The starting design is a nanobody whose three binding loops (CDR1, CDR2 and CDR3), with some help from its framework, lie against a mostly helical face of the peptidoglycan-associated lipoprotein Pal from Nitrospirota.

Target sequence: MPIRDVFFDYDQFVIRSDAVPVLTQNATLLLNHYSDRSIVIEGHCDERGTQAYNLVLGKRRAQAVKEYLQDLGVPAERMEIVSYGKERPFCTEHSLQCWQQNRRAHFVLK

Starting nanobody: QVQLQESGGGLVQAGGSLRLSCAASGSTLSIRMAGWYRQAPGKQREFVAISVKSNLYYAGSVKGRFTISRDNAKNTVYLQMNSLEPEDTAVYYCNVVIGTKFYWGQGTQVTVSA

Residues are numbered sequentially along each chain, not by an antibody scheme. Nothing here is measured: all structures and binding effects are computed predictions. Every mutation is in the nanobody, and each mutant is built on and compared with the template, the best design so far.

## Mutant 1

R32 in CDR1 rests against target D71, L72 and G73. Is R32Q a neutral change for predicted binding?

No, it is strongly detrimental, leaving no reliable bound pose. Glutamine probably lacks the reach or charge that suits this spot beside an aspartate.

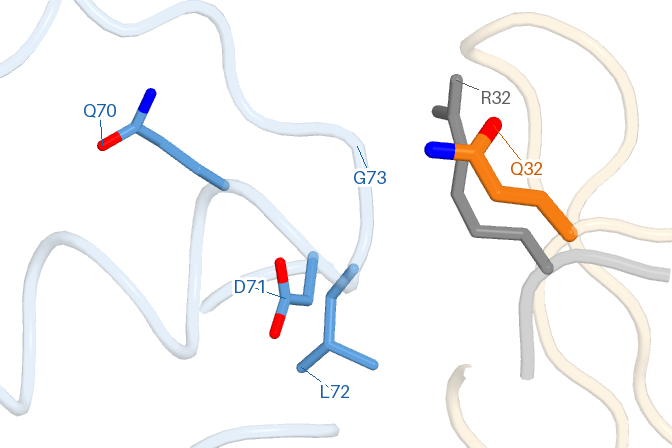
R32Q near target Q70, D71, L72 and G73, with the old side chain gray, the new one orange and the target's residues blue. In every panel, a dashed line is a polar contact in that particular model; some don't hold up in repeat predictions, and the text doesn't count them.

## Mutant 2

In CDR2, Y57 touches target I15, V20 and Y68, while Y58 makes a backbone hydrogen bond to target S17. Is Y57E/Y58R predicted to bind more poorly than the template?

Yes, far more poorly, and its placement becomes uncertain. A charge may sit badly on that nonpolar patch, though neither mutation can be blamed alone.

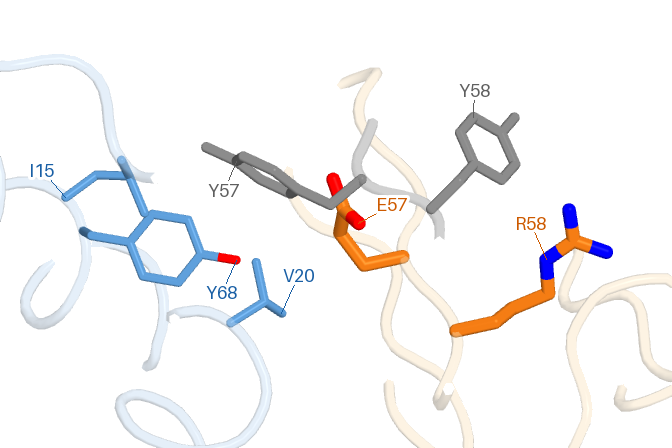
Y57E/Y58R near target I15, V20 and Y68.

## Mutant 3

V97 in CDR3 only grazes target L72. Can you say whether V97Y raises predicted binding?

It doesn't; it lowers it sharply. No dependable complex emerges, perhaps because the ring has too little room.

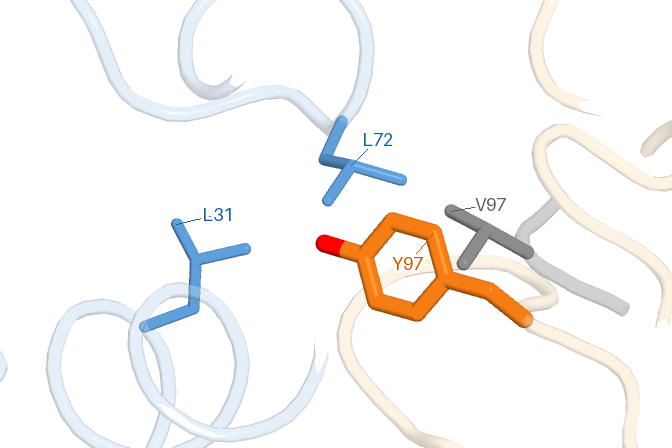
V97Y near target L31 and L72.

## Mutant 4

Neither L29 in CDR1 nor N55 in CDR2 keeps a steady hold on the target. Does L29S/N55R tend to improve or spoil modelled binding?

It improves it and becomes the template. Neither new residue makes a lasting contact, so the interface explains neither the gain nor which mutation supplies it.

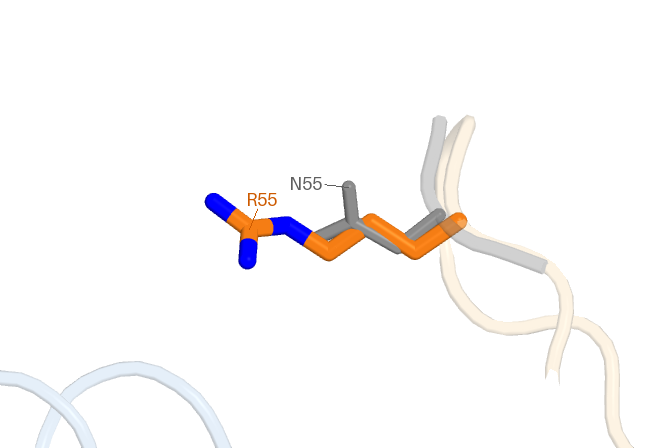
N55R, with no target residue close enough to draw.

## Mutant 5

V52 in CDR2 meets target Y68 and D71, and F102 in CDR3 lies on target A27 and T28. Is V52L/F102H neutral for computed binding?

No, it is detrimental. L52 additionally reaches target L72, while H102 trades its packing for a hydrogen bond to target T28. That trade may be unfavorable, but the two effects cannot be separated.

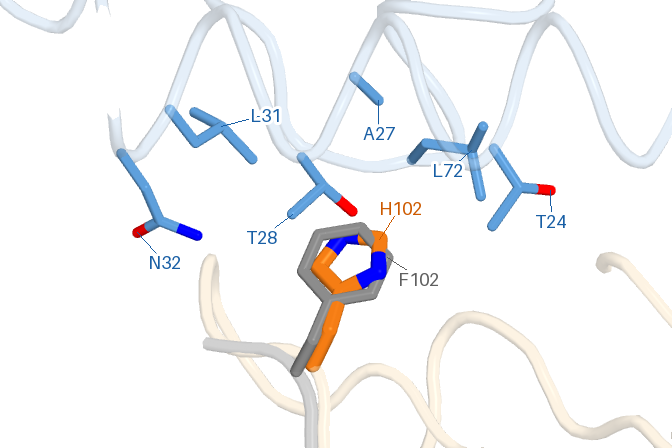
F102H near target T24, A27, T28, L31, N32 and L72.

## Mutant 6

The template still has V97 at the edge of target L72. Is V97N expected to be a poorer binder?

No, it is a better one and is carried forward. N97 also just brushes L72, and nanobody F47 loses touch with target V20. These contacts do not account for the gain.

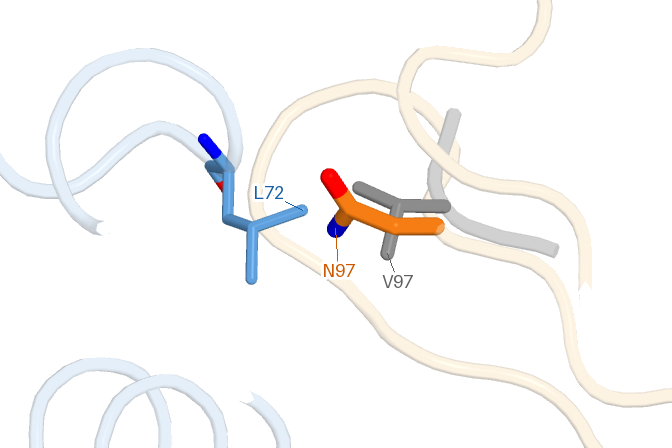
V97N beside target L72.

## Mutant 7

The nanobody's own T28, in CDR1, has no stable target contact. Does T28V raise predicted binding?

It does, and the template takes on the mutation. V28 makes no steady contact either, so the effect may be indirect, perhaps through loop shape.

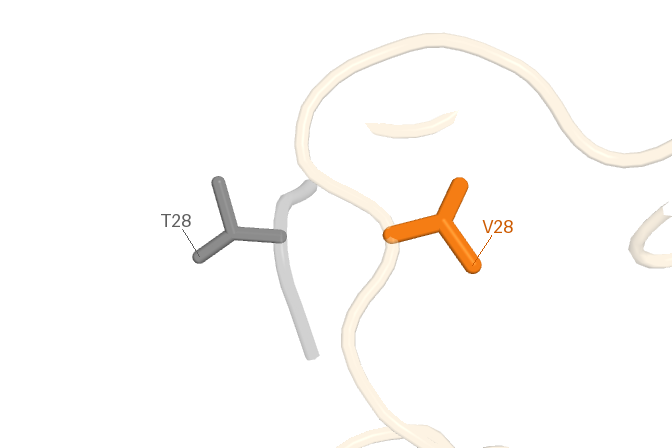
Nanobody T28V, with no target residue within drawing range.

## Mutant 8

M33 in CDR1 leans on target L72. Would you expect M33V to improve or spoil binding?

It is predicted to spoil it badly. V33 still meets L72, but nanobody V52 loses target Y68 and T100 loses target L31. Nanobody I50 gains target T24, while F102 gains target L31 and a backbone hydrogen bond to target N32. The shorter, branched side chain seems to shift the whole fit.

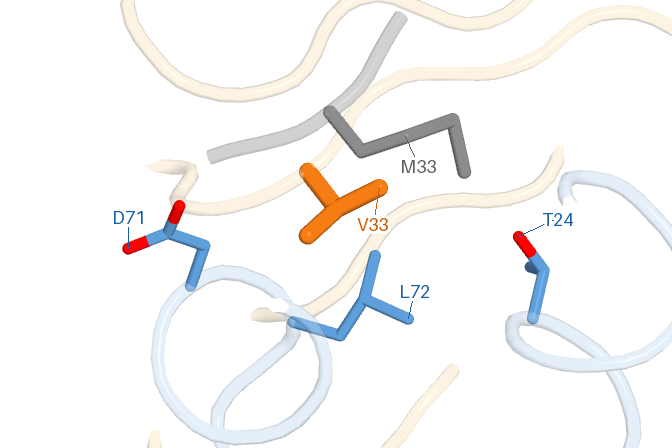
M33V near target T24, D71 and L72.

## Mutant 9

The ring of F102 covers target A27 and T28. Is F102L neutral as far as predicted binding goes?

No, it is very detrimental, with no trustworthy pose. Hydrophobicity alone is apparently not enough, and the flat ring may matter.

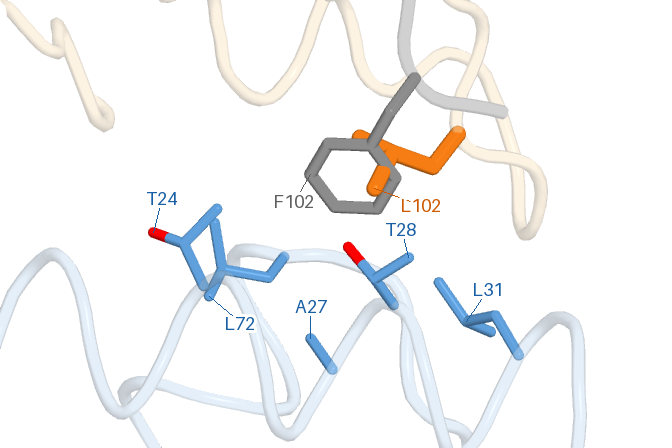
F102L near target T24, A27, T28, L31 and L72.

## Mutant 10

T100 in CDR3 sits against target L31. Is T100N a poorer binder than the template in the model?

Yes, a poorer one. N100 only skims target L31, L72 and G73, although nanobody N97 gains a hydrogen bond to the L72 backbone. Threonine's compact, partly nonpolar shape probably suits L31 better.

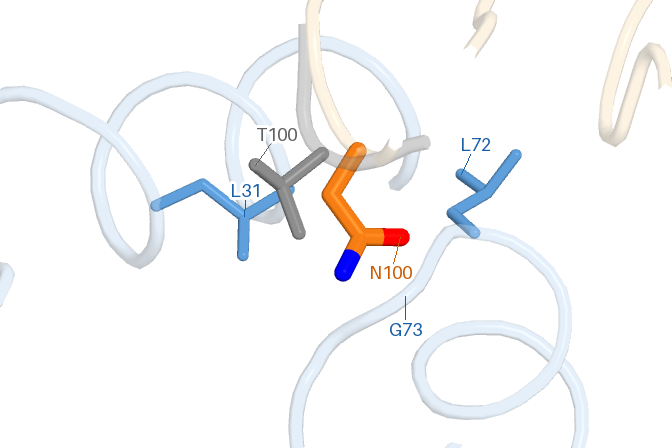
T100N near target L31, L72 and G73.

## Mutant 11

S54 in CDR2 has no lasting target contact, and N97 lightly touches target L72. Can you say whether S54G/N97V raises computed binding?

It doesn't; it lowers it. G54 makes no steady contact and V97 grazes L72. Nanobody F47 regains target V20, but V52 loses the contact it has with L72 in the template. The decline fits the earlier preference for N97, though glycine may contribute.

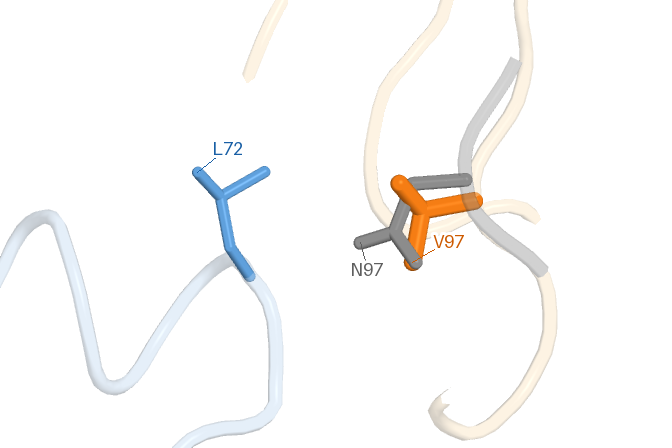
N97V beside target L72.

## Mutant 12

In CDR3, N97 brushes target L72 and T100 rests on target L31. Does N97I/T100W tend to improve or spoil predicted binding?

It spoils it severely. I97 packs more fully against L72, but W100 scarcely reaches target L31 and N32, and nanobody F102 loses target A27. The combined bulk may unseat the loop.

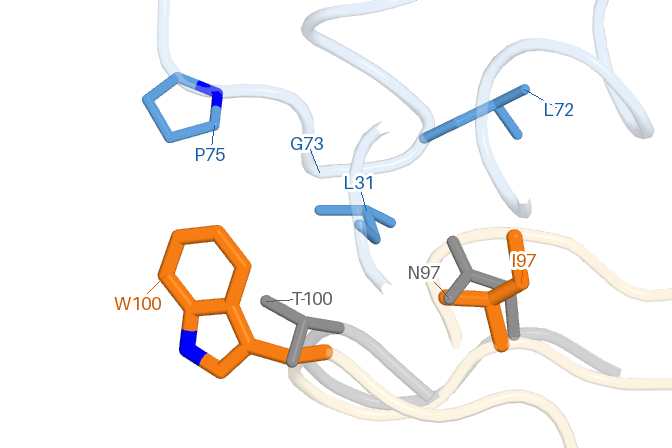
N97I/T100W near target L31, L72, G73 and P75.

## Mutant 13

Y57 now lies across target V20 and Y68. Is Y57D a neutral change for modelled binding?

No, it is highly detrimental. D57 keeps V20 and hydrogen-bonds to target S17, but loses Y68. Nanobody I50 gains target T24, while R32 loses target L72, T100 loses target L31, and R55 loses a salt bridge that the template makes to target D71. The aromatic ring likely steadies the wider interface.

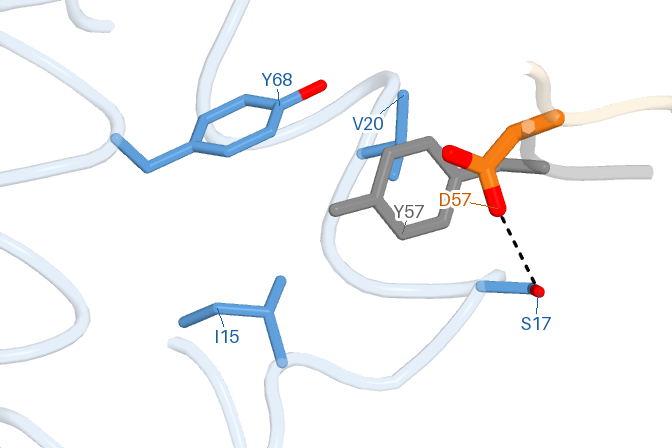
Y57D near target I15, S17, V20 and Y68.

## Mutant 14

F102 contacts target A27 and T28, and tyrosine adds one hydroxyl to its ring. Is F102Y predicted to be a poorer binder?

Yes, a much poorer one. Y102 keeps both contacts and adds target L31, a backbone hydrogen bond to target N32 and a hydrogen bond to the target L72 backbone. Nanobody I50 also gains target T24. However, nanobody R32, V52 and T100 lose target L72, Y68 and L31 respectively. Accommodating the hydroxyl seems to displace established contacts.

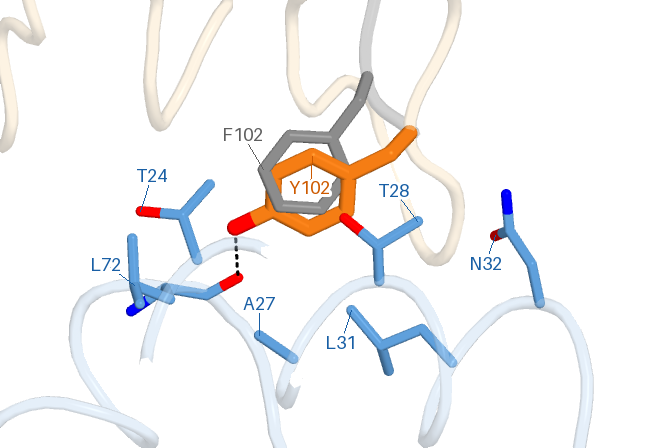
F102Y near target T24, A27, T28, L31, N32 and L72.

## Mutant 15

N97 makes only glancing contact with target L72. Does N97P raise expected binding?

It doesn't; it lowers it greatly, and no convincing pose remains. Proline restricts the backbone and lacks an amide hydrogen, which may distort the base of CDR3.

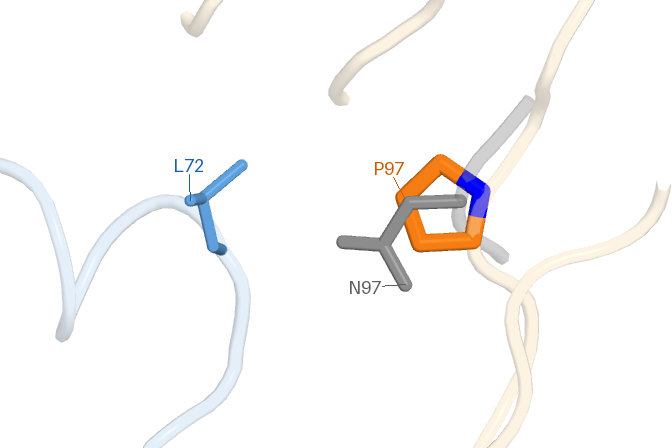
N97P beside target L72.

## Mutant 16

R55 forms a salt bridge with target D71 in the template. Would R55E improve or spoil predicted binding?

It spoils it heavily, and the nanobody cannot be placed reliably. Glutamate probably turns attraction to D71 into repulsion.

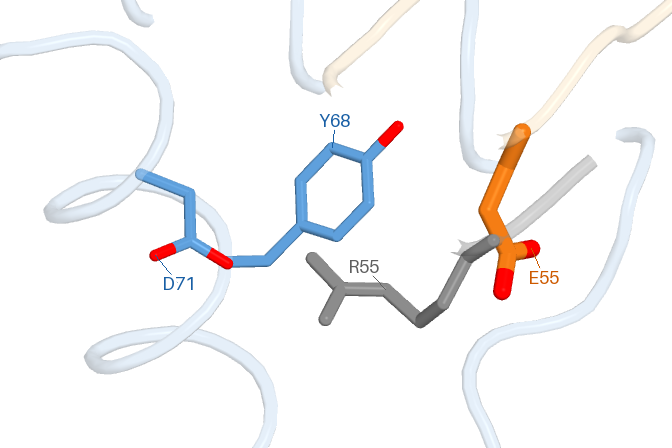
R55E near target Y68 and D71.

## Mutant 17

I50 in CDR2 presses on target V20. Is I50S neutral for computed binding?

No, it is beneficial, and this mutant becomes the template. S50 hardly touches V20, but the nanobody's framework residues Y37 and F47 gain target P21 and V20 respectively. The smaller side chain may let these rings settle closer.

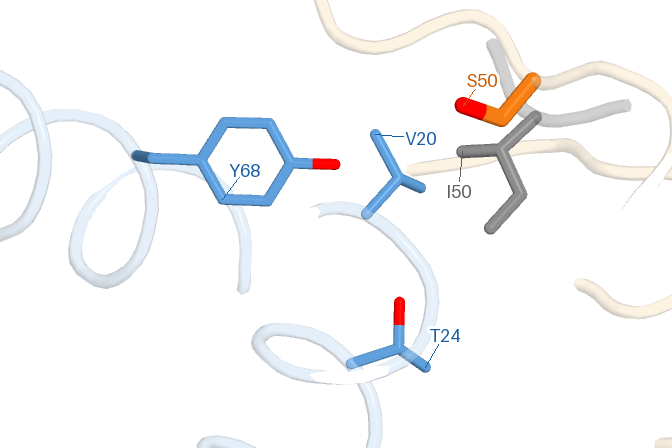
I50S near target V20, T24 and Y68.

## Mutant 18

Y57 now touches target S17, V20 and Y68, while F102 spans target T24, A27 and T28. Is Y57N/F102M expected to bind more poorly than the template?

Yes, far more poorly. N57 keeps only V20, and M102 keeps T28 while adding a backbone hydrogen bond to target N32. Nanobody R32 and N97 gain hydrogen bonds to the target backbone at Q70 and L72, and R55 meets target Y68. However, R32 loses L72 and T100 loses target L31. Removing both rings likely costs too much packing, though each one's share is unknown.

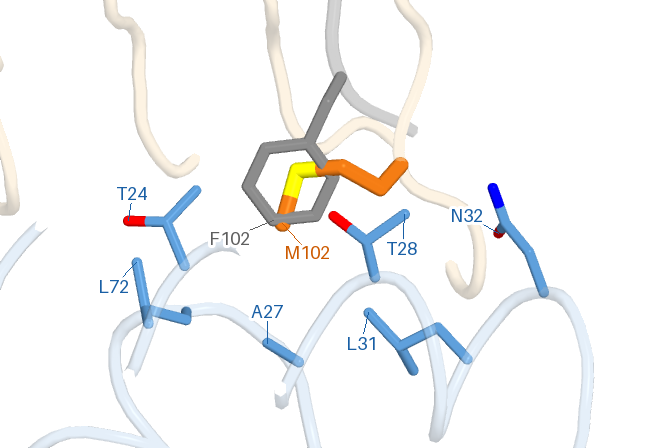
F102M near target T24, A27, T28, L31, N32 and L72.

## Mutant 19

F102 still lies along the helix at target T24, A27 and T28. Can you say whether F102Q raises predicted binding?

It doesn't; it lowers it. Q102 hydrogen-bonds to target T28, and nanobody T100 gains a backbone hydrogen bond to target N32. These bonds apparently cannot replace the ring's broad contact.

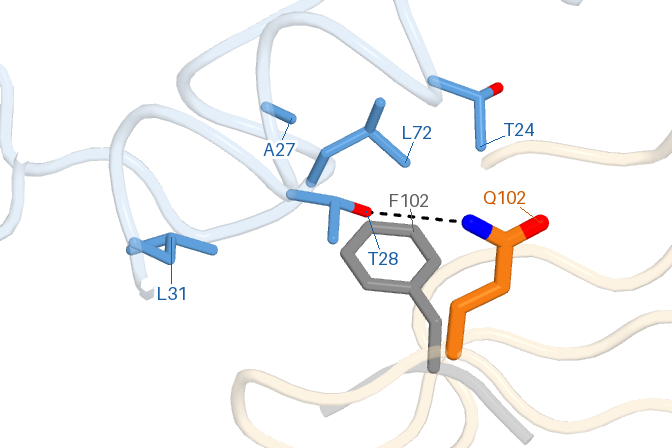
F102Q near target T24, A27, T28, L31 and L72.

## What the predictions favor

The best design is mutant 17, carrying T28V/L29S/I50S/N55R/V97N. It has a confidently modelled interface and is predicted to bind far better than the start.

Final nanobody: QVQLQESGGGLVQAGGSLRLSCAASGSVSSIRMAGWYRQAPGKQREFVASSVKSRLYYAGSVKGRFTISRDNAKNTVYLQMNSLEPEDTAVYYCNVNIGTKFYWGQGTQVTVSA

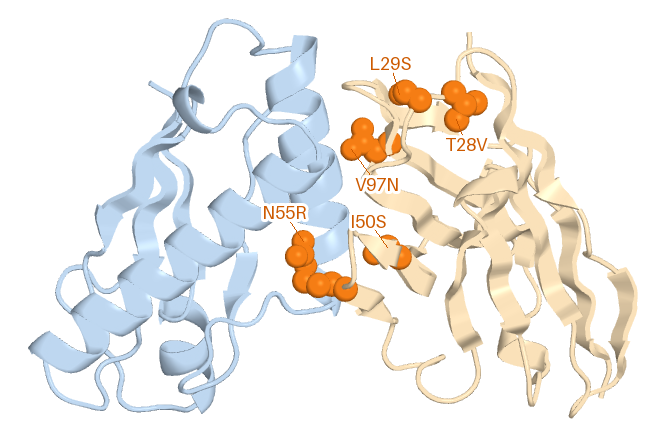
The whole final complex, with the target pale blue, the nanobody pale orange and the side chains that differ from the start as orange spheres.

The predictions favor aromatic rings against the target's helices: nanobody Y57 on target S17, V20 and Y68, and F102 on target T24, A27 and T28. A small serine at nanobody position 50 appears to help Y37 and F47 cover target V20 and P21.

Around target L72, they favor the nanobody's long R32 and M33 alongside its smaller V52 and N97, with compact T100 against target L31. Target D71 suits positive partners, supplied by nanobody K53 and R55. Nanobody V28 is also favored, without any steady contact.

The changes to avoid in the nanobody are acidic residues at 55 or 57, shortening at 32 or 33, tyrosine or proline at 97, asparagine at 100 and every tested replacement of F102. New hydrogen bonds generally fail to improve predicted binding here when they cost established packing.